# Designing a minibinder for the Sigma 54 modulation/S30EA ribosomal protein C-terminal domain-containing protein

Target sequence: MNRLQTRPRAEVLVETRGAVSAGAPEYARGKVAAVLERLDEPVLAVRVRLAQEANHAVARPSLAQVVVDLNGRPVRAHVAAATMREAVDLLQDRLAARLARLRHHRRGPEHRPEHRPEQRPAHRPERRVRPPEERQVVRHKSYGLARRAPLDAVGELEAMDYDFHLFTDADSGRESVVYRGTAGGYRLASAGPLPAAAVPGLVASRLGVPVLTPGQARGRLDLSGLPFVFFTDAATGRGNVLYHRYDGHYGLITPAG

Starting binder: MRRFRRLIRRLIRYIRRGQFQQARRALYDYAEDNGLPDREFEALQRFIQRAQQRFEDDDDDKR

Computed backbone of the complex, before any changes:
């Protein structure tokens, strides 16, 4: 009996950090591979990262992330859970959901289901609690922002499983951010003018973009209870994002050029 | 004006219940939907923070 040949796929690379159980890498490999077998497009690379937090005060210390190069387009999912087995199971489900959303976006408008964001990210890693005086900017990303229409930026937010996405608005040329609203839907904030016409599925924020120094941005973020703040830097006039990292410190994103 | 009074009542209700993150979210959602001058937005943020600090100080005193 000749063996049925399944579609070839890129090898699933698994990296671990912390006291990850010995069986978890192979479990993750199998779960991710099962999702990818159903795809019609070439999978060029697959990287899984499993991380186990040692801190017993963290309710969801088992972290799982995957990035898939789907025919030259990156797709990412990340989750946290109480156990590594649960994290991997959730990762599989979230990856499948993200890939399914990409297939629907590639259909013509008359075949596309109603575009709706997820209500909120499920199973995100918990942010480590730190006193405000111990928090530092430990990551500073500076890069040329992608020039996008706002709905294309939403597509990237979804594909990469981001909580927010900083980009250059194609019409205004100004720094802008898309993110999920707390009541559902997507929001847009911009250092430039907001769109004059309503964009289905995207509601412009009427909260003004504050002009802040880095110190004021930290204060605003700490008081907000939100994962990030988008602001115009008082010294440069450019739109920046300061955000809470999962390790309890801050990250800063600034546009280059 | 009536929307803003309802916001204030909602914030006070959350604060009385010790639900400070819900208060912050309600303030933020209101500002996104309706707009709010930056000075007033910051004042309400500080109000919620001070209320939380008083709540935590009172809890510590009872221990």
């Amino acid at each position: 009996m000749n063996r049925l040949q399944t579609r070839p796929r890129a090898e699933v690379l698994v990296e671990t950090r912390g006291a990850v159980s010995a069986g978890a890498p192979e479990y993750a490999r199998g779960k991710v591979a099962a999702v990818l077998e159903r795809l019609d497009e070439p999978v060029l690379a697959v990287r899984v990262r499993l991380a186990q937090e040692a801190n017993h005060a963290v309710a969801r210390p088992s972290l799982a992330q995957v990035v898939v190069d789907l025919n030259g387009r990156p797709v990412r999912a990340h989750v946290a859970a109480a156990t590594m087995r649960e994290a991997v199971d959730l990762l599989q489900d979230r990856l499948a959901a993200r890939l399914a959303r990409l297939r629907h976006h590639r259909r013509g408008p008359e075949h596309r289901p109603e575009h709706r964001p997820e209500q909120r990210p499920a199973h995100r890693p918990e942010r480590r609690v730190r006193p405000p005086e111990e928090r530092q900017v430990v990551r500073h990303k500076s890069y040329g922002l992608a020039r996008r229409a706002p709905l294309d930026a939403v597509g990237e937010l979804e594909a990469m499983d981001y909580d927010f996405h900083l980009f250059t608005d194609a019409d205004s040329g100004r720094e802008s951010v898309v993110y999920r609203g707390t009541a559902g839907g997507y929001r847009l904030a911009s250092a430039g003018p907001l769109p004059a016409a309503a964009v289905p599925g995207l509601v412009a924020s009427r909260l003004g973009v504050p002009v802040l120094t880095p110190g004021q941005a930290r204060g605003r973020l700490d008081l907000s209870g939100l994962p990030f703040v988008f602001f115009t830097d008082a010294a440069t006039g450019r739109g920046n994002v300061l955000y809470h990292r999962y390790d309890g410190h801050y990250g800063l994103i600034t546009p280059a050029g | 004006m009536r929307r803003f009074r309802r916001l204030i009542r909602r914030l006070i209700r959350y604060i009385r219940r010790g639900q400070f993150q819900q208060a912050r979210r309600a303030l933020y959602d209101y500002a996104e939907d309706n707009g709010l001058p930056d000075r007033e937005f910051e004042a309400l943020q500080r109000f919620i923070q001070r209320a939380q600090q008083r709540f935590e100080d009172d809890d510590d005193d009872k221990r």

All structures and binding outcomes here are computed, and none has been measured.

## Variant 1: Q49F

In the binder's third helix, Q49 rests against target L223. Is Q49F harmful or helpful?

Prediction: Harmful, apparently. The variant has no reliable bound pose, so the cause is uncertain. A rigid aromatic ring may fit poorly where flexible glutamine sat.

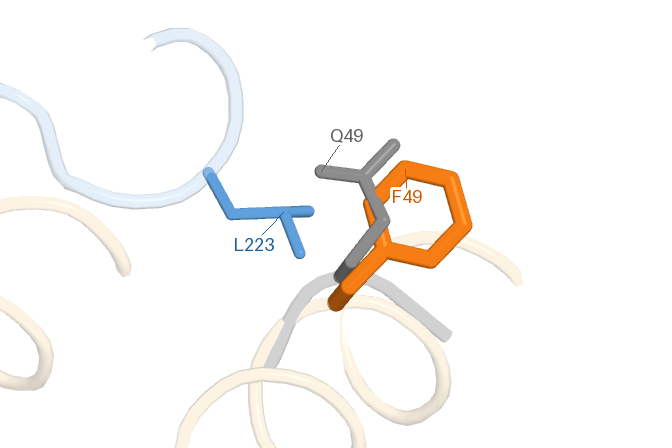
Q49F beside target L223, with the old side chain in gray, the new one in orange and target residues in blue. In every panel, a dashed line is a polar contact in that particular model; the text goes by what most predictions agree on, which may be fewer bonds.

## Variant 2: D33Q

D33, in the binder's second helix, forms a salt bridge with target R187. Suppose we introduce D33Q: what happens to binding?

Prediction: Binding decreases, and no dependable pose emerges. Neutral glutamine cannot form a salt bridge, which suggests that the charge matters here.

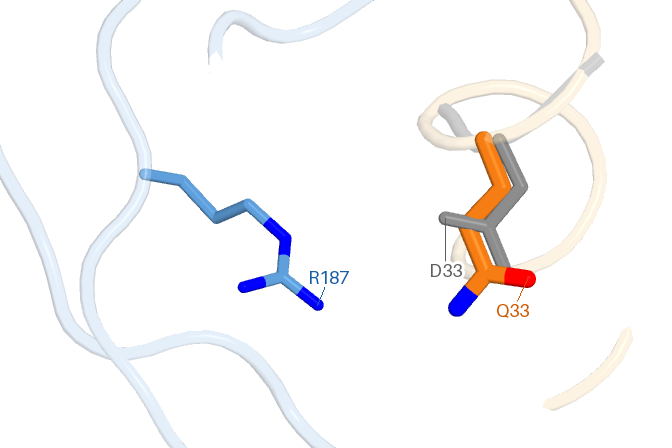
D33Q beside target R187.

## Variant 3: E32D

Binder E32, also in helix 2, packs against target Y179, R187 and S205. It hydrogen-bonds to Y179 and S205, forms a salt bridge with R187, and pairs backbone to backbone with R206. Should E32D bind worse than the working design?

Prediction: Yes, worse, with an uncertain pose. Aspartate keeps the charge but is one carbon shorter, so it may fit these partners less well.

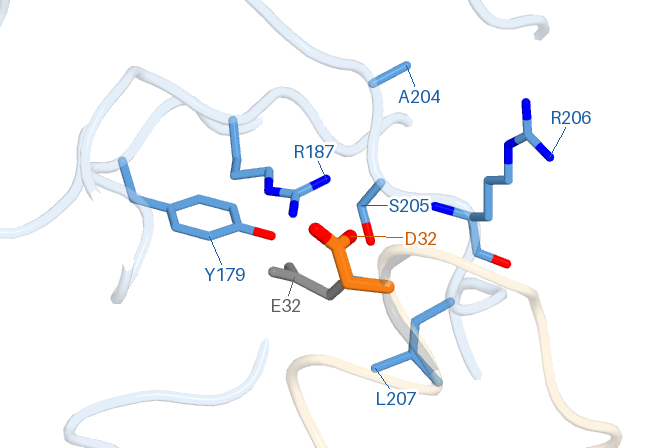
E32D laid over the working design's pose, with target Y179, R187, S205 and R206.

## Variant 4: D38P

D38, in binder helix 3, forms a salt bridge with target R220. Does D38P show enhanced affinity?

Prediction: No, diminished, and the model cannot place the binder with confidence. Proline has no polar side chain to offer R220, and it may also strain the local backbone.

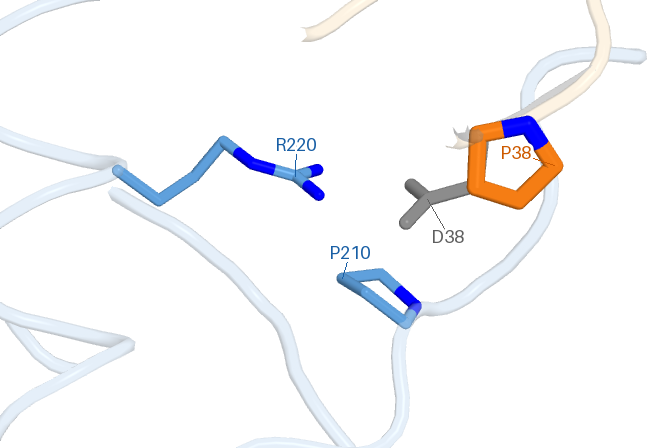
D38P laid over the working design's pose, with target P210 and R220.

## Variant 5: Q45M

Q45, in binder helix 3, lies against target L223. In which direction, if any, does Q45M move binding?

Prediction: Upward: binding improves. M45 touches both L223 and S224. Binder R46 now reaches L223 too, while binder R24 stops packing against S224. Flexible, nonpolar methionine probably suits the leucine surface better than a polar amide does. Q45M joins the working design.

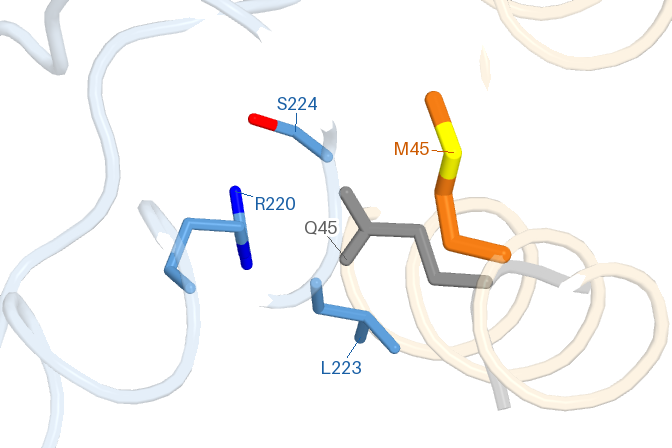
Q45M with target R220, L223 and S224.

## Variant 6: R46E

The next binder residue, R46, now leans on target L223. Does R46E hurt or help?

Prediction: It appears to hurt. E46 still touches L223, so the contacts do not explain the drop. A carboxylate may be a poor neighbour for this nonpolar patch.

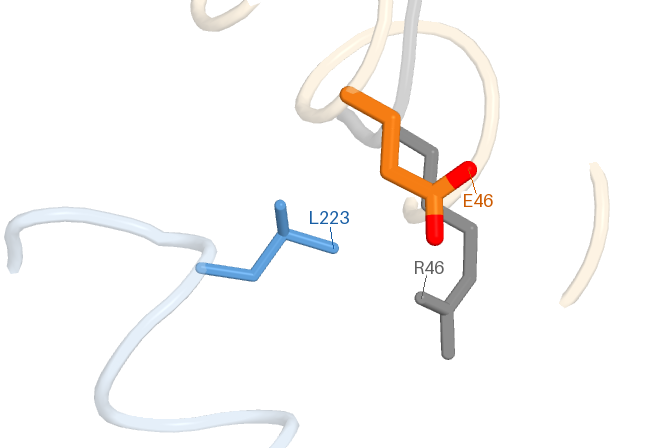
R46E beside target L223.

## Variant 7: E32Q

Binder E32 holds its hydrogen bonds to target Y179 and S205 and its salt bridge with R187. What happens to binding with E32Q?

Prediction: Binding falls sharply, and no reliable pose is found. Glutamine has glutamate's length without its charge, so losing the salt bridge is the likely cause.

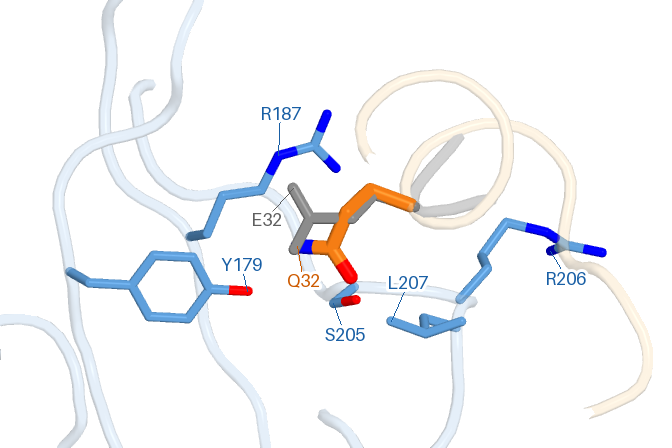
E32Q laid over the working design's pose, with target Y179, R187, S205 and R206.

## Variant 8: D57R

D57, late in binder helix 3, makes no lasting contact with the target. Should D57R bind worse than the working design?

Prediction: No, it should bind better. R57 makes no lasting contact either, so the interface offers no explanation. Reversing one charge in the acidic run from E56 to D61 might ease repulsion within the binder. D57R is carried forward.

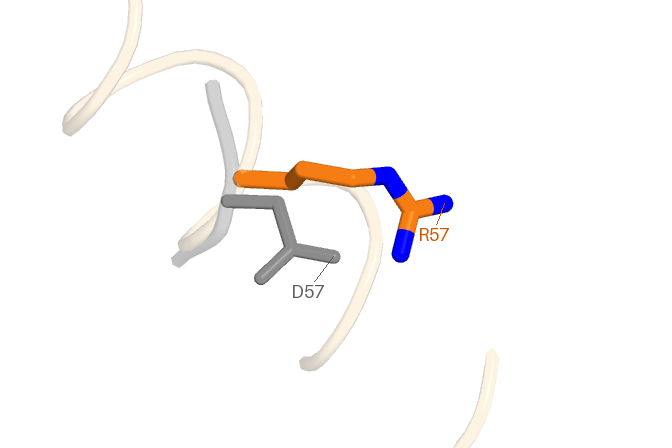
D57R, with no target residue near enough to be drawn.

## Variant 9: E42D

E42, in binder helix 3, packs against target R220 and forms a salt bridge with it. Does E42D enhance affinity?

Prediction: No, it greatly diminishes it. D42 keeps the salt bridge but loses the packing, and binder D29 no longer packs against target T182. Holding R220 with a shorter side chain may pull the binder out of position.

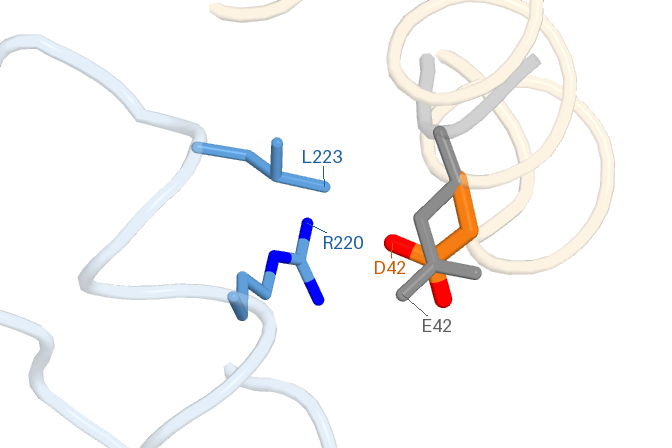
E42D with target R220 and L223.

## Variant 10: E42K

Binder E42 remains the salt-bridge partner of target R220. Which way, if any, does binding shift with E42K?

Prediction: Downward: binding deteriorates. K42 only grazes R220 and L223, and binder R25 loses contact with target T182. Like charges probably repel here. Yet aspartate fares worse still, so charge alone cannot explain this position.

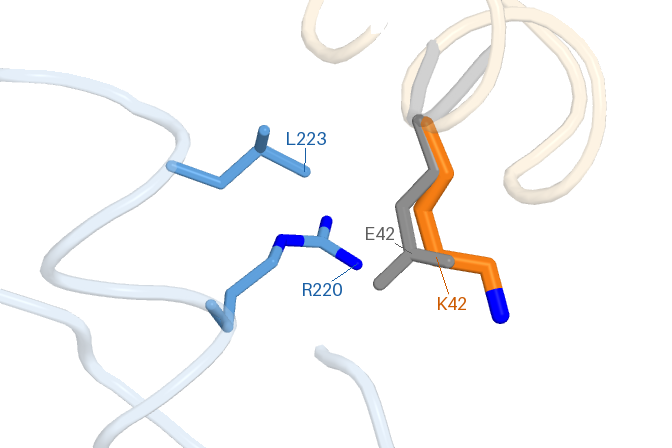
E42K with target R220 and L223.

## Variant 11: F41Y

F41, in binder helix 3, sits against target L207 and R220. Is F41Y harmful or helpful?

Prediction: Neither, apparently. Y41 keeps both contacts, although binder R25 slips away from target T182. The shared ring seems to do the work, with the hydroxyl adding little. F41 stays.

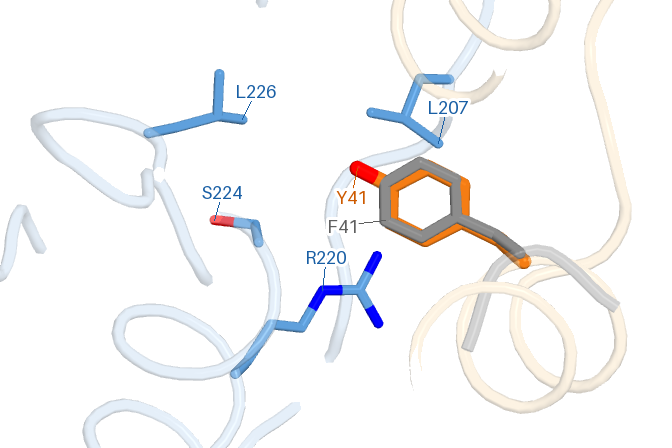
F41Y with target L207, R220, S224 and L226.

## Variant 12: G35R

G35, in the loop between binder helices 2 and 3, just brushes target R206. If we introduce G35R, what happens to binding?

Prediction: Binding decreases. R35 finds no stable partner, though binder E32 gains a backbone hydrogen bond with target R187. The turn may need glycine's flexibility, or the new positive charge may be unwelcome near R206.

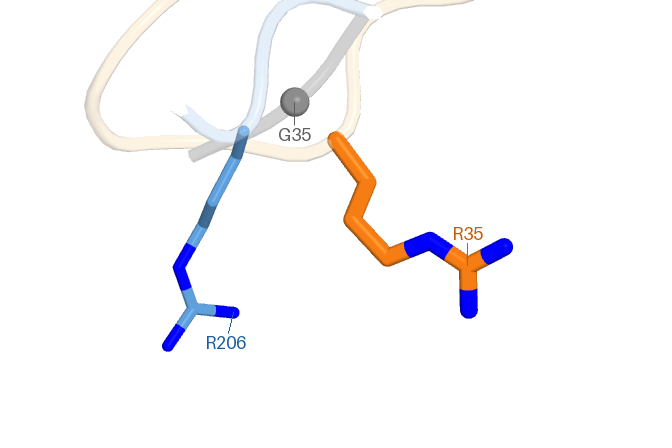
G35R beside target R206.

## Variant 13: D38N

Binder D38 pairs with target R220 through a salt bridge. Should D38N bind worse than the working design?

Prediction: No, it should bind better. N38 hydrogen-bonds to R220 and to the backbone of target G208, and packs against P210. Unlike aspartate or proline, asparagine can donate a hydrogen bond as well as accept one, which plausibly outweighs the lost charge. D38N joins the working design.

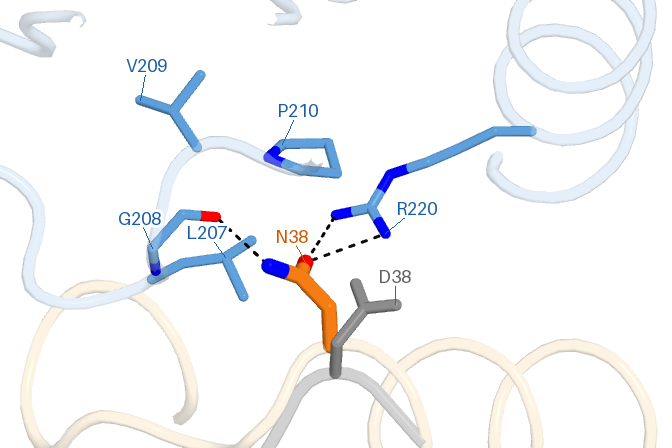
D38N with target G208, P210 and R220.

## Variant 14: Y28I

Y28, in binder helix 2, covers target L207 and L226. Does Y28I show enhanced affinity?

Prediction: No, comparable. I28 keeps only the L226 contact. Hydrogen bonds from binder R24 to the target L223 backbone and from binder E32 to target S205 also disappear. The contacts do not show why these losses cost so little. Y28 stays.

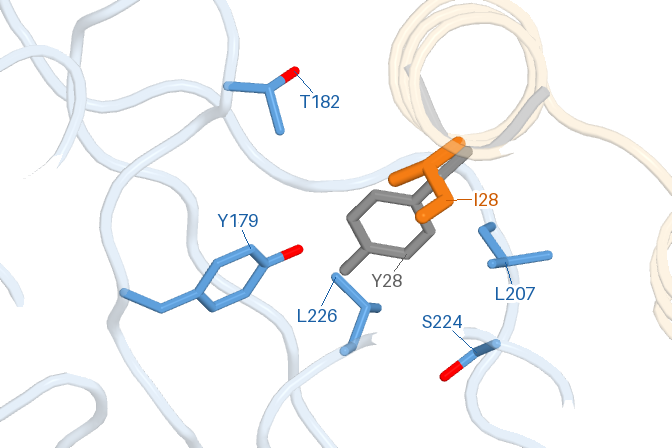
Y28I with target Y179, L207 and L226.

## Variant 15: E32D

The working design now carries Q45M, D57R and D38N, and its E32 still engages target Y179, R187, S205 and R206. In which direction, if any, does E32D move binding in this setting?

Prediction: Downward again. This time D32 is modelled with the hydrogen bonds and salt bridge intact, but it no longer packs against Y179. Glutamate's extra carbon therefore seems to provide useful packing.

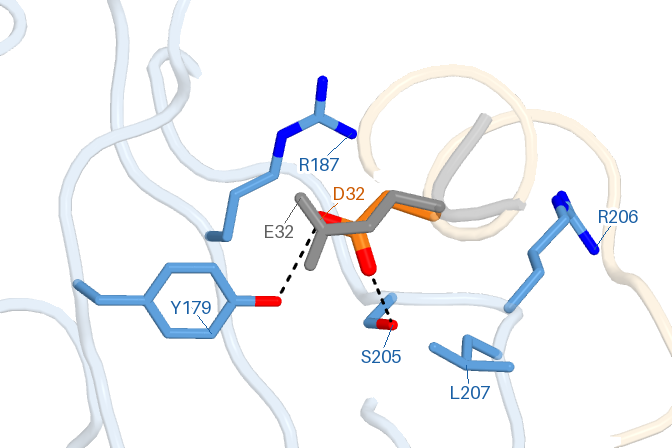
E32D with target Y179, R187, S205 and R206.

## Variant 16: R46L

Binder R46 rests on target L223. Is R46L harmful or helpful?

Prediction: Neither, it seems. L46 keeps the contact, so a positive charge appears unnecessary. The earlier drop with glutamate more likely reflects the added negative charge than the loss of arginine. R46 stays.

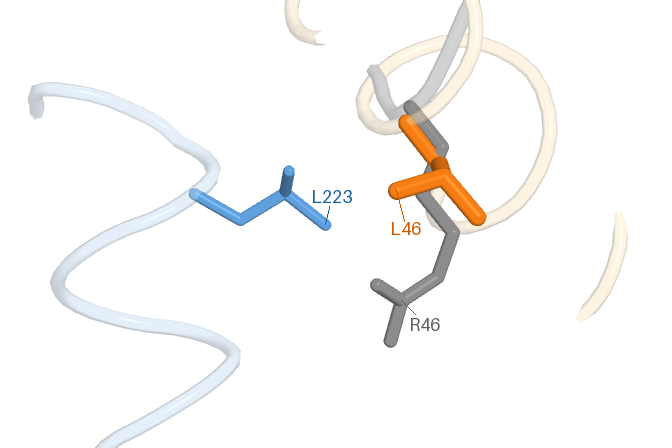
R46L beside target L223.

## Variant 17: F41Y

Binder F41 still packs against target L207 and R220, now with N38 nearby. What happens to binding if we introduce F41Y here?

Prediction: Binding stays put. Y41 retains both partners, while binder E32 gains a backbone hydrogen bond with target R187 and loses packing against S205. Either ring seems to serve, and F41 is kept.

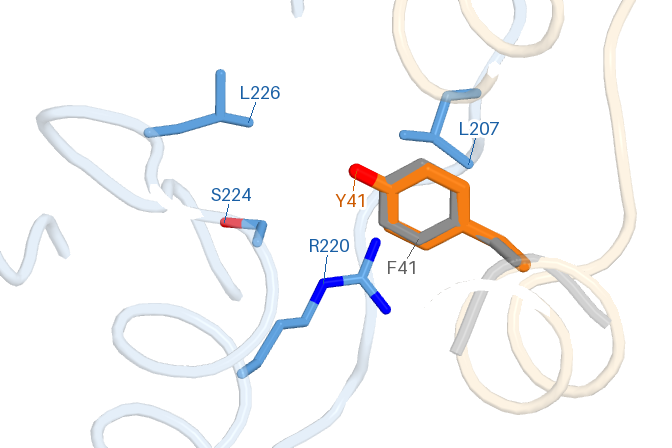
F41Y with target L207, R220, S224 and L226.

## Variant 18: D58E

D58, late in binder helix 3, has no persistent target contact. Should D58E bind worse than the working design?

Prediction: No, about the same. E58 also stays clear of the target and keeps the same charge, which probably explains the lack of effect. D58 stays.

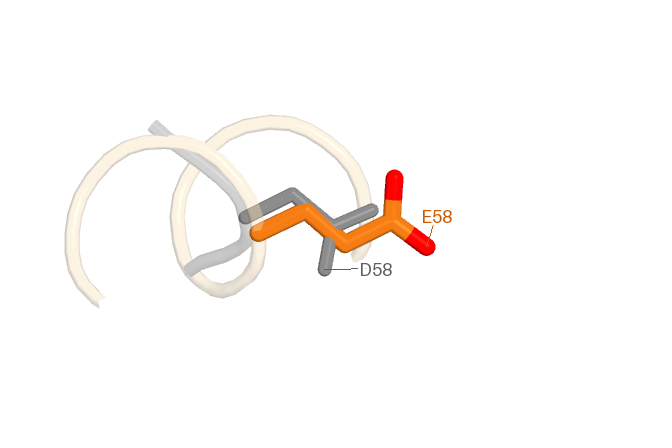
D58E, with no target residue near enough to be drawn.

## What this target wants from a binder

The best design combines D38N, Q45M and D57R. Its interface is modelled with confidence, and it is predicted to bind far better than the starting binder.

Final binder: MRRFRRLIRRLIRYIRRGQFQQARRALYDYAEDNGLPNREFEALMRFIQRAQQRFERDDDDKR

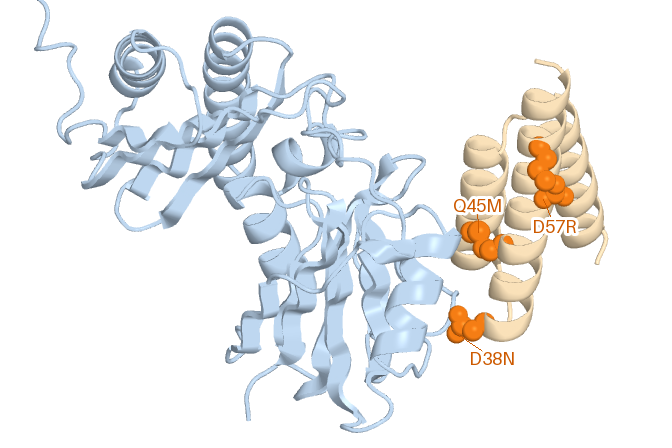
The final complex, with the target in pale blue, the binder in pale orange and the changed side chains as orange spheres.

The predictions favor acidic side chains facing target R187 and R220: binder E32 and D33 for the first, and E42 for the second. At 32 and 42, glutamate's length matters as well as its charge. At binder position 38, they favor asparagine, which links R220 to the target's G208 backbone.

Against target L223 and S224, the predictions favor methionine at binder position 45, with arginine or leucine at 46. Target L207 and L226 take nonpolar packing from the binder: phenylalanine or tyrosine at 41 meets L207, and tyrosine or isoleucine at 28 meets L226. Away from the interface, arginine at 57 is favored for reasons that remain unclear.

The changes the predictions advise against in the binder are shortening E32 or E42, neutralizing E32 or D33, and placing lysine at 42, glutamate at 46, proline at 38, arginine at 35 or phenylalanine at 49.